Mutational analysis of a nanobody against an ArsR-type helix-turn-helix protein

The starting design is a 120-residue nanobody (VHH) that sits on a largely helical surface of its target, an HTH arsR-type domain-containing protein from Bacteria candidate phyla. All structures and binding outcomes described here are computational predictions, not measurements. Residues are numbered sequentially along each chain rather than by an antibody scheme.

Target sequence: MNNLQLHEQYLKVLASKKRLHILLYLRRNKLATVNELADAIDLKKQATSKHLRILRLAKIVKPNKKGLFVKYRLALPQEKMVRQVLSVIQ

Starting design: QVKLQQSGGGLVQPGGSLRLSCAASESVSEDSIMGWYRQAPGNQRELVATITYFGFTEYADSVKGRFTISRDNAKNTVYLQMNNLEPGDTAVYYCNLKAITSSDIVYDYWGQGTQVTVSS

Predicted starting complex, target first:
Amino acid sequence: MNNLQLHEQYLKVLASKKRLHILLYLRRNKLATVNELADAIDLKKQATSKHLRILRLAKIVKPNKKGLFVKYRLALPQEKMVRQVLSVIQ
Amino acid sequence: QVKLQQSGGGLVQPGGSLRLSCAASESVSEDSIMGWYRQAPGNQRELVATITYFGFTEYADSVKGRFTISRDNAKNTVYLQMNNLEPGDTAVYYCNLKAITSSDIVYDYWGQGTQVTVSS
Repeated sequence: MNNLQLHEQYLKVLASKKRLHILLYLRRNKLATVNELADAIDLKKQATSKHLRILRLAKIVKPNKKGLFVKYRLALPQEKMVRQVLSVIQ
Repeated sequence: QVKLQQSGGGLVQPGGSLRLSCAASESVSEDSIMGWYRQAPGNQRELVATITYFGFTEYADSVKGRFTISRDNAKNTVYLQMNNLEPGDTAVYYCNLKAITSSDIVYDYWGQGTQVTVSS
């Protein structure tokens, strides 16, 4: 996969209002469960979990199991394209 | 209602290759994930590989380096190239489509299954 193709993939993942809301919430709050994110972005749990799966597959967020709950955070290190987009929103 | 039509599969010797295909009956959302799962007799269905609409992939550890998932969004089709097949890969392989509509409704569709048998 060439560099331009990878840039396109990241930009397309970020071209979602709901996914951007998830990322902004995680930037502010560091960690969140699916339920906390669902409440914050006004979506049902199933749809929120699906957006999180898209973000996880792109390695933009990471799940951590904390006892009975899975909490998500922004991945570190973060892809440069994603860092730059997050630096200019909010 | 979306239908997933699978093709490919069959009997192959160890070390051989097969390619599975799965076509959706209509256009799929950009917020969709397609994938392949497999189930051997007496076992639970397990993830083999998934791919987002935008091309990000995940593989089960047991197939990394041997299997490649790919997706042709214009044809609403997902493929699984299976190389260096082992007897442990014997299973019924199921195509899966998970999608979110513009109304934030989640769909989860499954193909009919395709038998893959690897035996010497």

The binder's CDR2 lies across target Gln9, Tyr10, Lys12, Val13, Leu57 and Ala58, while CDR3 covers target Leu43, Gln46, Ala47, Lys50 and His51. In CDR1, Ile33 packs against target Arg53, Ile54 and Leu57. Binder Asp31 and Glu58 form salt bridges with target Arg19 and Arg56, respectively, and framework Tyr37 hydrogen-bonds to target Arg53. All mutations are in the binder, and each mutant is compared with the baseline, the best design up to that point.

The first mutant combines Thr52Gly, Phe54Leu and Gly55Arg in CDR2 with Ala99Val in CDR3. Thr52 rests on target Leu57, Phe54 lies against target Lys12 and Val13, and the backbones of Phe54 and Gly55 hydrogen-bond to target Gln9; Ala99 has no consistent contact. With these mutations, the binder's predicted hold on the target loosens greatly. No reliable pose emerges. Disruption of CDR2 is a plausible cause, but no single mutation can be blamed.

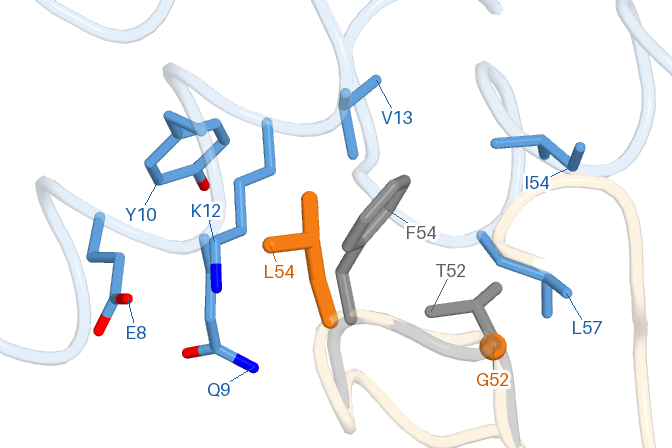
Phe54Leu and Thr52Gly near target Gln9, Lys12, Val13 and Leu57, with the mutant laid onto the baseline pose (old side chains gray, new ones orange, target residues blue). Throughout, dashed lines are the polar contacts of just the one model drawn; the text goes by what most predictions agree on, which may be fewer bonds.

Gly55Thr alone alters the glycine whose backbone bonds to target Gln9. Its predicted effect is to reduce binding, and the starting design remains the baseline. Again the pose is uncertain. Glycine allows backbone angles that β-branched threonine disfavors, and this turn may depend on them.

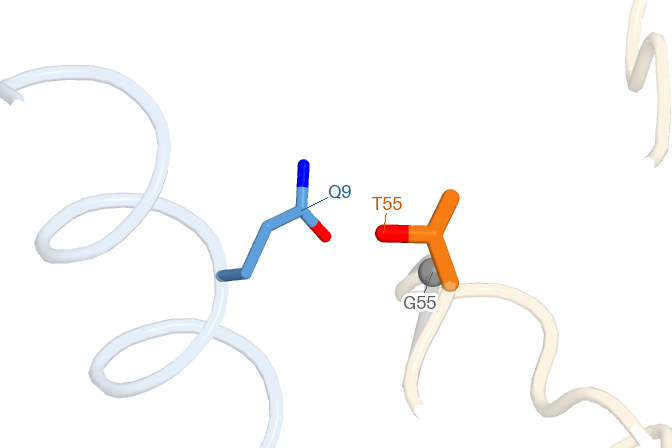
Gly55Thr beside target Gln9.

Val106Tyr enlarges a CDR3 residue that packs against target Gln46 and Ala47. Owing to this mutation, the modelled complex weakens, so valine stays. The tyrosine touches target Gln46 and Lys50, leaving Ala47 to binder Ile100. A bulky ring may fit poorly against this stretch of helix.

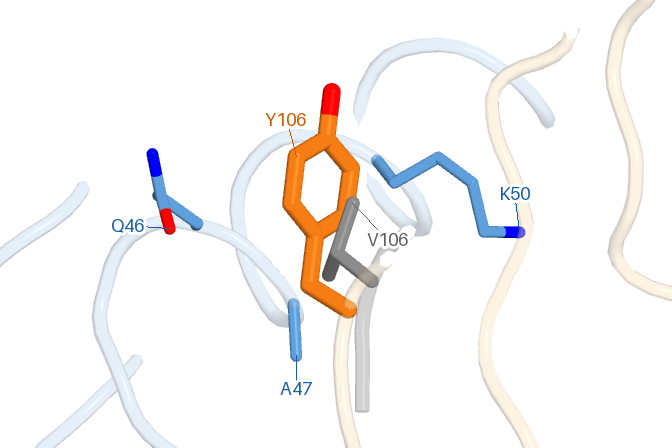
Val106Tyr with target Gln46, Ala47 and Lys50.

Phe54Met replaces the CDR2 ring that lies on target Lys12 and Val13. Should it be adopted, the target is expected to be held about equally tightly, and the baseline stands. Methionine preserves those contacts and the backbone bond to target Gln9, and also reaches target Ile54. An aromatic ring thus seems unnecessary here.

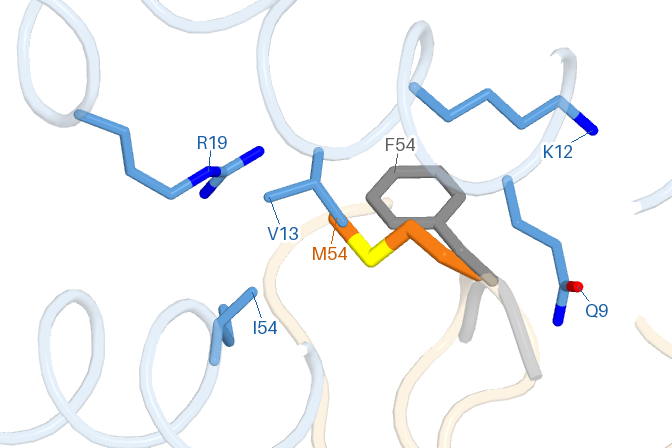
Phe54Met among target Gln9, Lys12, Val13, Arg19 and Ile54.

Thr50Ser removes a methyl group from a CDR2 residue that only grazes target Arg53 and Leu57. Predicted binding improves, and this mutant becomes the baseline. The serine hydrogen-bonds to target Arg53, whose guanidinium group is a good donor. That bond is the visible difference, though it need not be the cause of the gain.

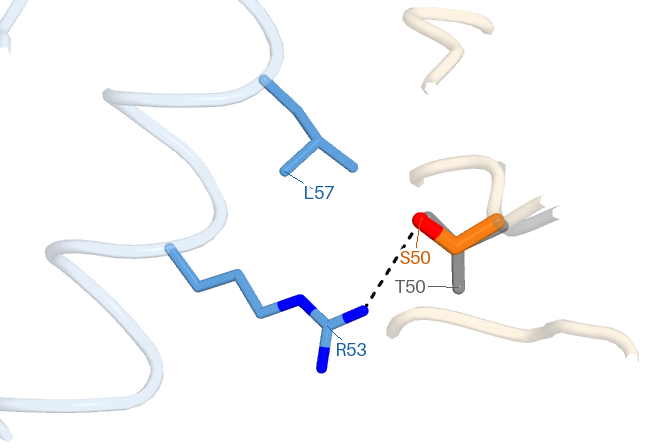
Thr50Ser next to target Arg53 and Leu57.

Phe54Leu is next made singly, at the residue that meets target Gln9, Lys12 and Val13. Taken on its own, it appears in the model to disfavor binding strongly, and it is dropped. Leucine keeps the same partners, and binder Asp31 gains contact with target Ile54, so the contacts do not explain the loss. Since methionine is tolerated, leucine's branched shape may be at fault.

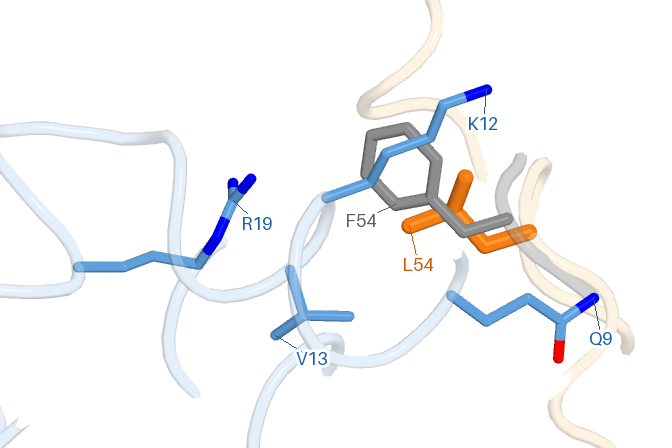
Phe54Leu with target Gln9, Lys12, Val13 and Arg19.

Ser50Gly removes the side chain that hydrogen-bonds to target Arg53. With this mutation, the predicted hold on the target is essentially unchanged, and serine is retained. Glycine merely brushes target Arg53 and Leu57. The hydrogen bond therefore looks dispensable, which weakens it as an explanation for serine's advantage over threonine.

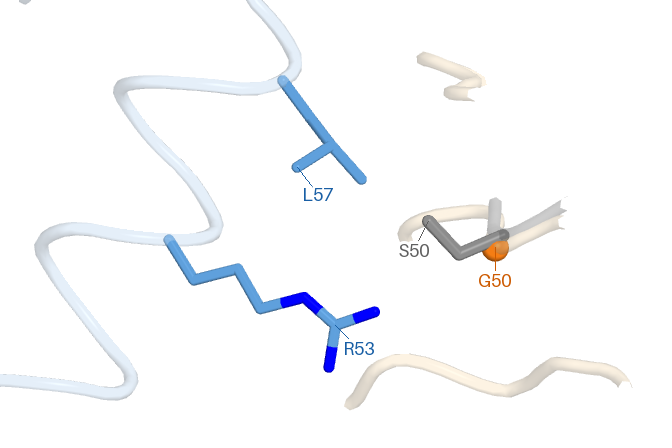
Ser50Gly near target Arg53 and Leu57.

Val106Glu places an acid where the baseline valine touches target Gln46, Ala47 and Lys50. What it does, according to the prediction, is boost binding, and it joins Ser50 in the baseline. Glutamate keeps that packing and adds a salt bridge to target Lys50, while binder Thr52 gains contact with target Ile54. Charge complementarity probably accounts for the benefit, which tyrosine could not supply.

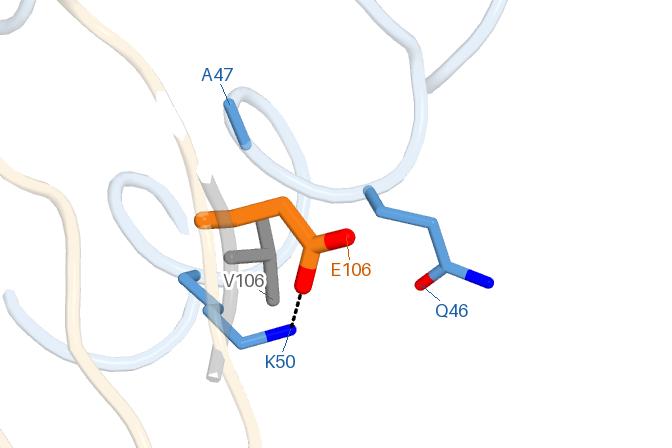
Val106Glu with target Gln46, Ala47 and Lys50.

Ser32Asp, Phe56Ile, Ile100Leu and Asp104Phe are introduced together. Ser32 skims target Ile54, and Phe56 spreads over target Gln9, Tyr10, Val13, Leu57 and Ala58. Ile100 packs against target Ala47, Lys50 and His51, and Asp104 against target Leu43. Owing to these mutations, the predicted complex weakens greatly, and none is kept. The pose shifts: Ile56 retains only target Ala58, Leu100 moves to target Arg53, Phe104 lands on target Lys45, Gln46 and Ser49, and Asp32 grazes target Leu57. Binder Asp31 loses its salt bridge to target Arg19. Loss of the broad Phe56 ring may contribute, but its effect is not isolated.

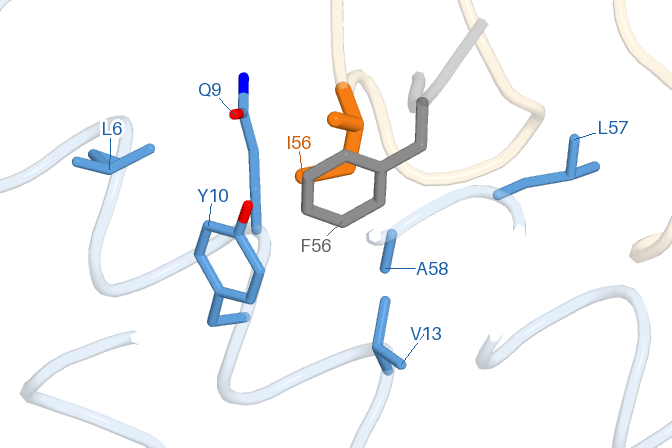
Phe56Ile among target Leu6, Gln9, Tyr10, Val13, Leu57 and Ala58.

Ile100Leu alone moves the branch point of the side chain lying on target Ala47, Lys50 and His51. Should it be adopted, the target is predicted to be held more weakly, so the baseline is unchanged. Leucine has the same partners, and binder Asp104 gains a hydrogen bond to target His51. However, binder Thr52, Lys98 and Glu106 lose packing against target Ile54, Lys50 and Ala47, respectively, suggesting that the altered shape unsettles the fit elsewhere.

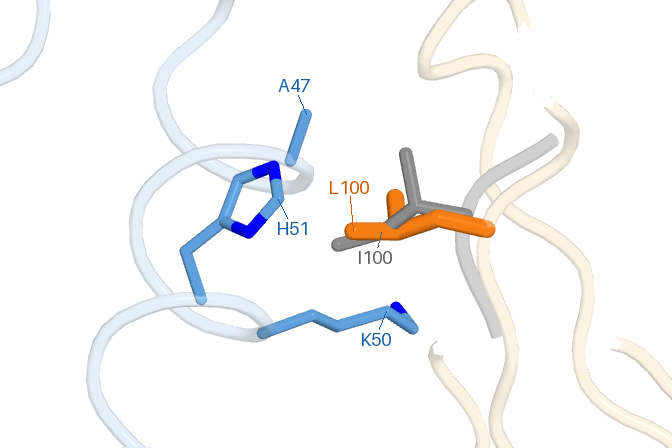
Ile100Leu with target Ala47, Lys50 and His51.

Lys98Asp reverses the charge of a CDR3 residue that packs against target Lys50 and lies close to the likewise positive target Arg53. Computed binding is largely unaffected, and the baseline keeps its lysine. Aspartate forms salt bridges with both residues, but binder Tyr37 loses its hydrogen bond to target Arg53, and some packing is rearranged. These changes may offset the better charge match.

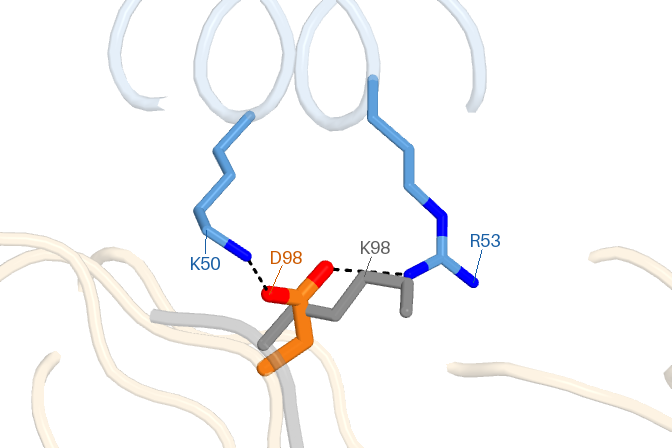
Lys98Asp with target Lys50 and Arg53.

Phe54Pro puts a rigid ring into CDR2, where phenylalanine contacts target Gln9, Lys12 and Val13. Taken on its own, it appears neutral for predicted binding and is not adopted. Proline keeps the backbone bond to target Gln9 and packs against Gln9 and Lys12, giving up Val13. Stiffening of the loop may compensate for the smaller side chain.

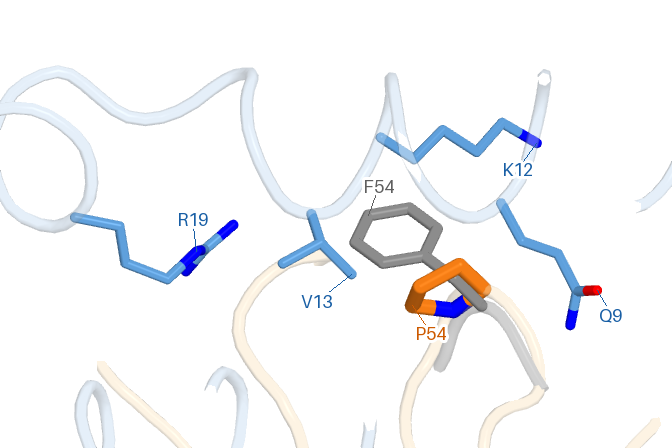
Phe54Pro with target Gln9, Lys12, Val13 and Arg19.

Another mutant combines Asp31Trp, Phe54Leu, Ile100Leu and Asp104Leu. These replace, in order, the salt bridge to target Arg19, the ring on target Lys12 and Val13, the residue over target Ala47, Lys50 and His51, and the contact with target Leu43. With this set, the modelled hold loosens greatly, and the baseline stands. The binder docks differently, with Trp31 on target Lys12, Val13 and Ile54, Leu54 on target Gln9, Tyr10 and Ala58, and both new CDR3 leucines against target Lys50. Phe54Leu and Ile100Leu are each unfavorable alone, so the loss cannot be pinned on removing the acids.

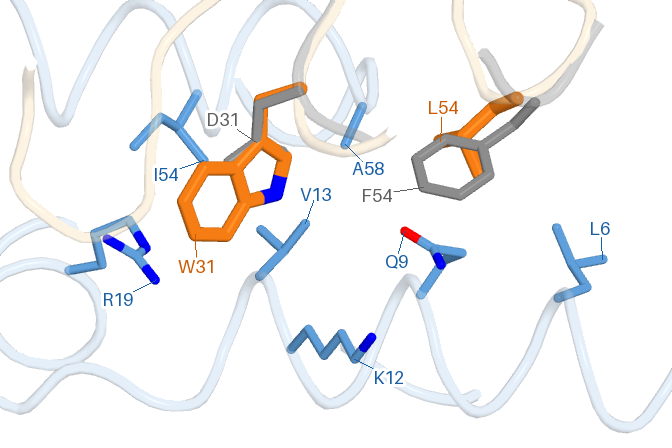
Phe54Leu and Asp31Trp near target Gln9, Lys12, Val13, Arg19 and Ile54, with the baseline binder laid onto the mutant's pose.

Thr52Ser trims a CDR2 residue that packs against target Ile54 and Leu57. Its expected effect is to leave binding much as it was, and threonine stays. Serine makes only marginal contact with target Leu57, against which binder Ile33 now packs. The threonine methyl group seems to add little, or Ile33 makes up for it.

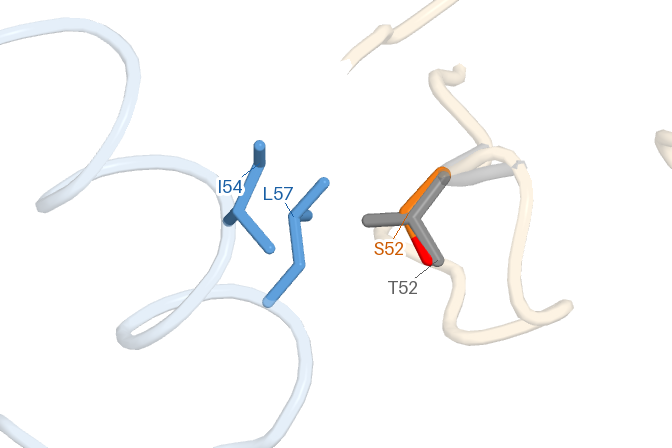
Thr52Ser beside target Ile54 and Leu57.

Phe54Pro, Lys98Asp, Ile100Leu and Asp104Asn are then combined. The outgoing Phe54 meets target Gln9, Lys12 and Val13, Lys98 faces target Lys50 and Arg53, Ile100 covers target Ala47, Lys50 and His51, and Asp104 touches target Leu43. Owing to these mutations, the predicted complex strengthens, and all four enter the baseline. Pro54 and Leu100 sit as in their single mutants, while Asn104 keeps target Leu43 and hydrogen-bonds to target His51. Asp98 forms salt bridges with target Lys50 and Arg53, and the bonds from binder Glu106 to Lys50 and from binder Tyr37 to Arg53 are lost. Singly, the first two mutations are neutral and the third unfavorable. The gain could therefore come from Asp104Asn, which is not tested alone, or from the mutations acting together.

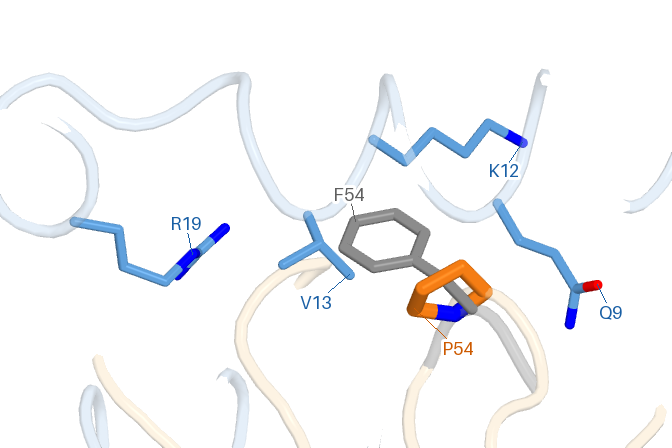
Phe54Pro with target Gln9, Lys12, Val13 and Arg19.

Leu100Tyr enlarges the residue resting on target Ala47, Lys50 and His51. Should it be adopted, the target is expected to be held far more weakly, so leucine is retained. Tyrosine loses target His51, as does binder Asn104, and binder Ile33 comes away from target Leu57. The site probably lacks room for a large ring.

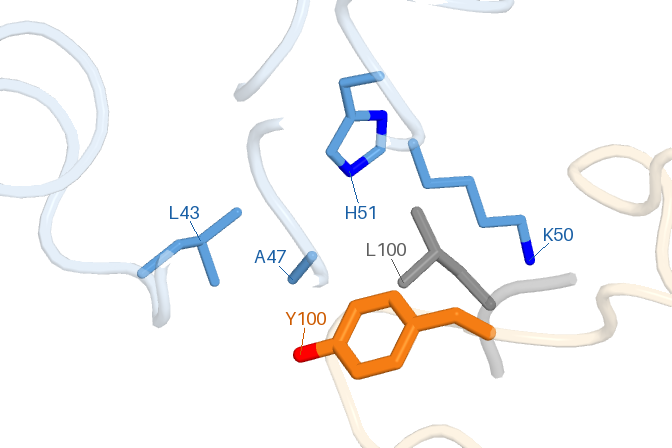
Leu100Tyr among target Leu43, Ala47, Lys50 and His51.

Ser50Gln lengthens the polar side chain bonded to target Arg53. Predicted binding is essentially unaffected, and the baseline stands. Glutamine preserves the hydrogen bond and adds packing against target Leu57, which suggests that this position has room to spare but little to gain from filling it.

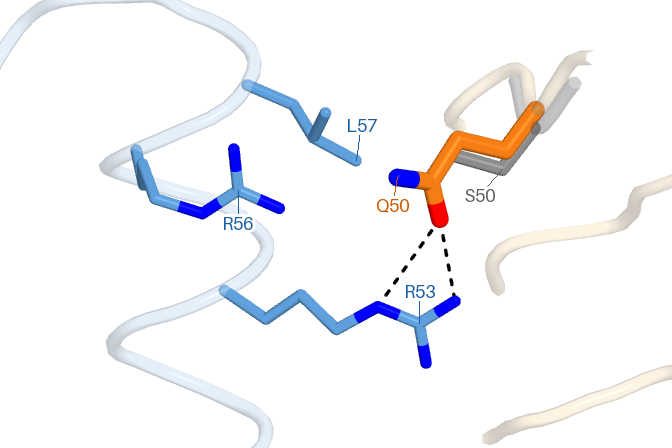
Ser50Gln near target Arg53, Arg56 and Leu57.

Ser50Val makes the same partner of target Arg53 nonpolar. Taken on its own, it appears neutral in the model, and serine stays. Valine packs against target Leu57, while binder Tyr37 regains its hydrogen bond to target Arg53. Because valine resembles threonine in shape, bulk alone is unlikely to explain the earlier preference for serine, although the baseline has since changed.

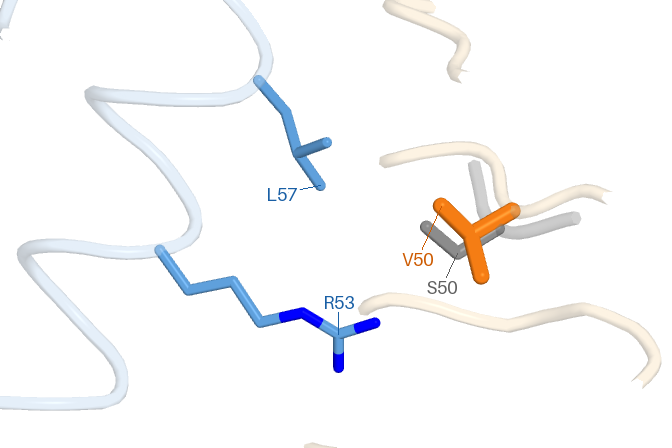
Ser50Val next to target Arg53 and Leu57.

Ser29Asn and Ala99Val are combined with the reversions Leu100Ile and Asn104Asp. Ser29 has no consistent contact, Ala99 grazes target Lys50, Leu100 covers target Ala47, Lys50 and His51, and Asn104 meets target Leu43 and His51. With these mutations, the predicted hold loosens, and none is adopted. All four positions keep their contacts, including the hydrogen bond to target His51, and Asp104 also reaches target Lys18. Binder Phe56 loses a contact with target Leu6, but the contacts offer no clear cause.

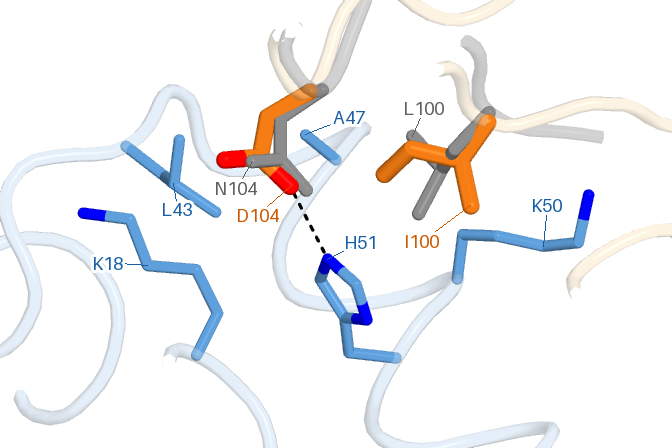
Asn104Asp and Leu100Ile with target Lys18, Leu43, Ala47, Lys50 and His51.

The best design overall carries Thr50Ser, Phe54Pro, Lys98Asp, Ile100Leu, Asp104Asn and Val106Glu. It is predicted to bind far better than the starting design, and its interface is modelled with confidence.

Final design: QVKLQQSGGGLVQPGGSLRLSCAASESVSEDSIMGWYRQAPGNQRELVASITYPGFTEYADSVKGRFTISRDNAKNTVYLQMNNLEPGDTAVYYCNLDALTSSNIEYDYWGQGTQVTVSS

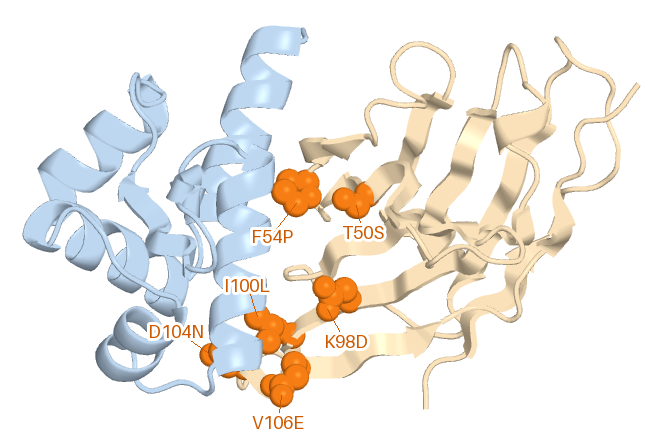
The whole final complex, with the target pale blue, the binder pale orange and side chains that differ from the start as orange spheres.

Against this target, the predictions favor a hydrophobic core bordered by acidic side chains. Binder Phe56 covers the patch formed by target Leu6, Gln9, Tyr10, Val13, Leu57 and Ala58, supported at Leu57 by binder Ile33 and Thr52. Binder Asp31 and Glu58 pair with target Arg19 and Arg56. These contacts persist, although only position 52 is varied singly, and it also accepts serine. Near target Gln9, the models favor glycine at binder position 55 and proline, phenylalanine or methionine at 54.

In CDR3, the favored arrangement sets acids at 98 and 106 toward target Lys50 and Arg53, a medium aliphatic residue at 100 over target Ala47 and His51, and asparagine at 104 beside target Leu43 and His51. Asp98, Leu100 and Asn104 are favored only as part of a combination with Pro54. Binder position 50 is permissive, with serine preferred to threonine. The predictions argue against leucine at 54, threonine at 55, tyrosine at 100 or 106, and sets of mutations that displace the binder from this pose.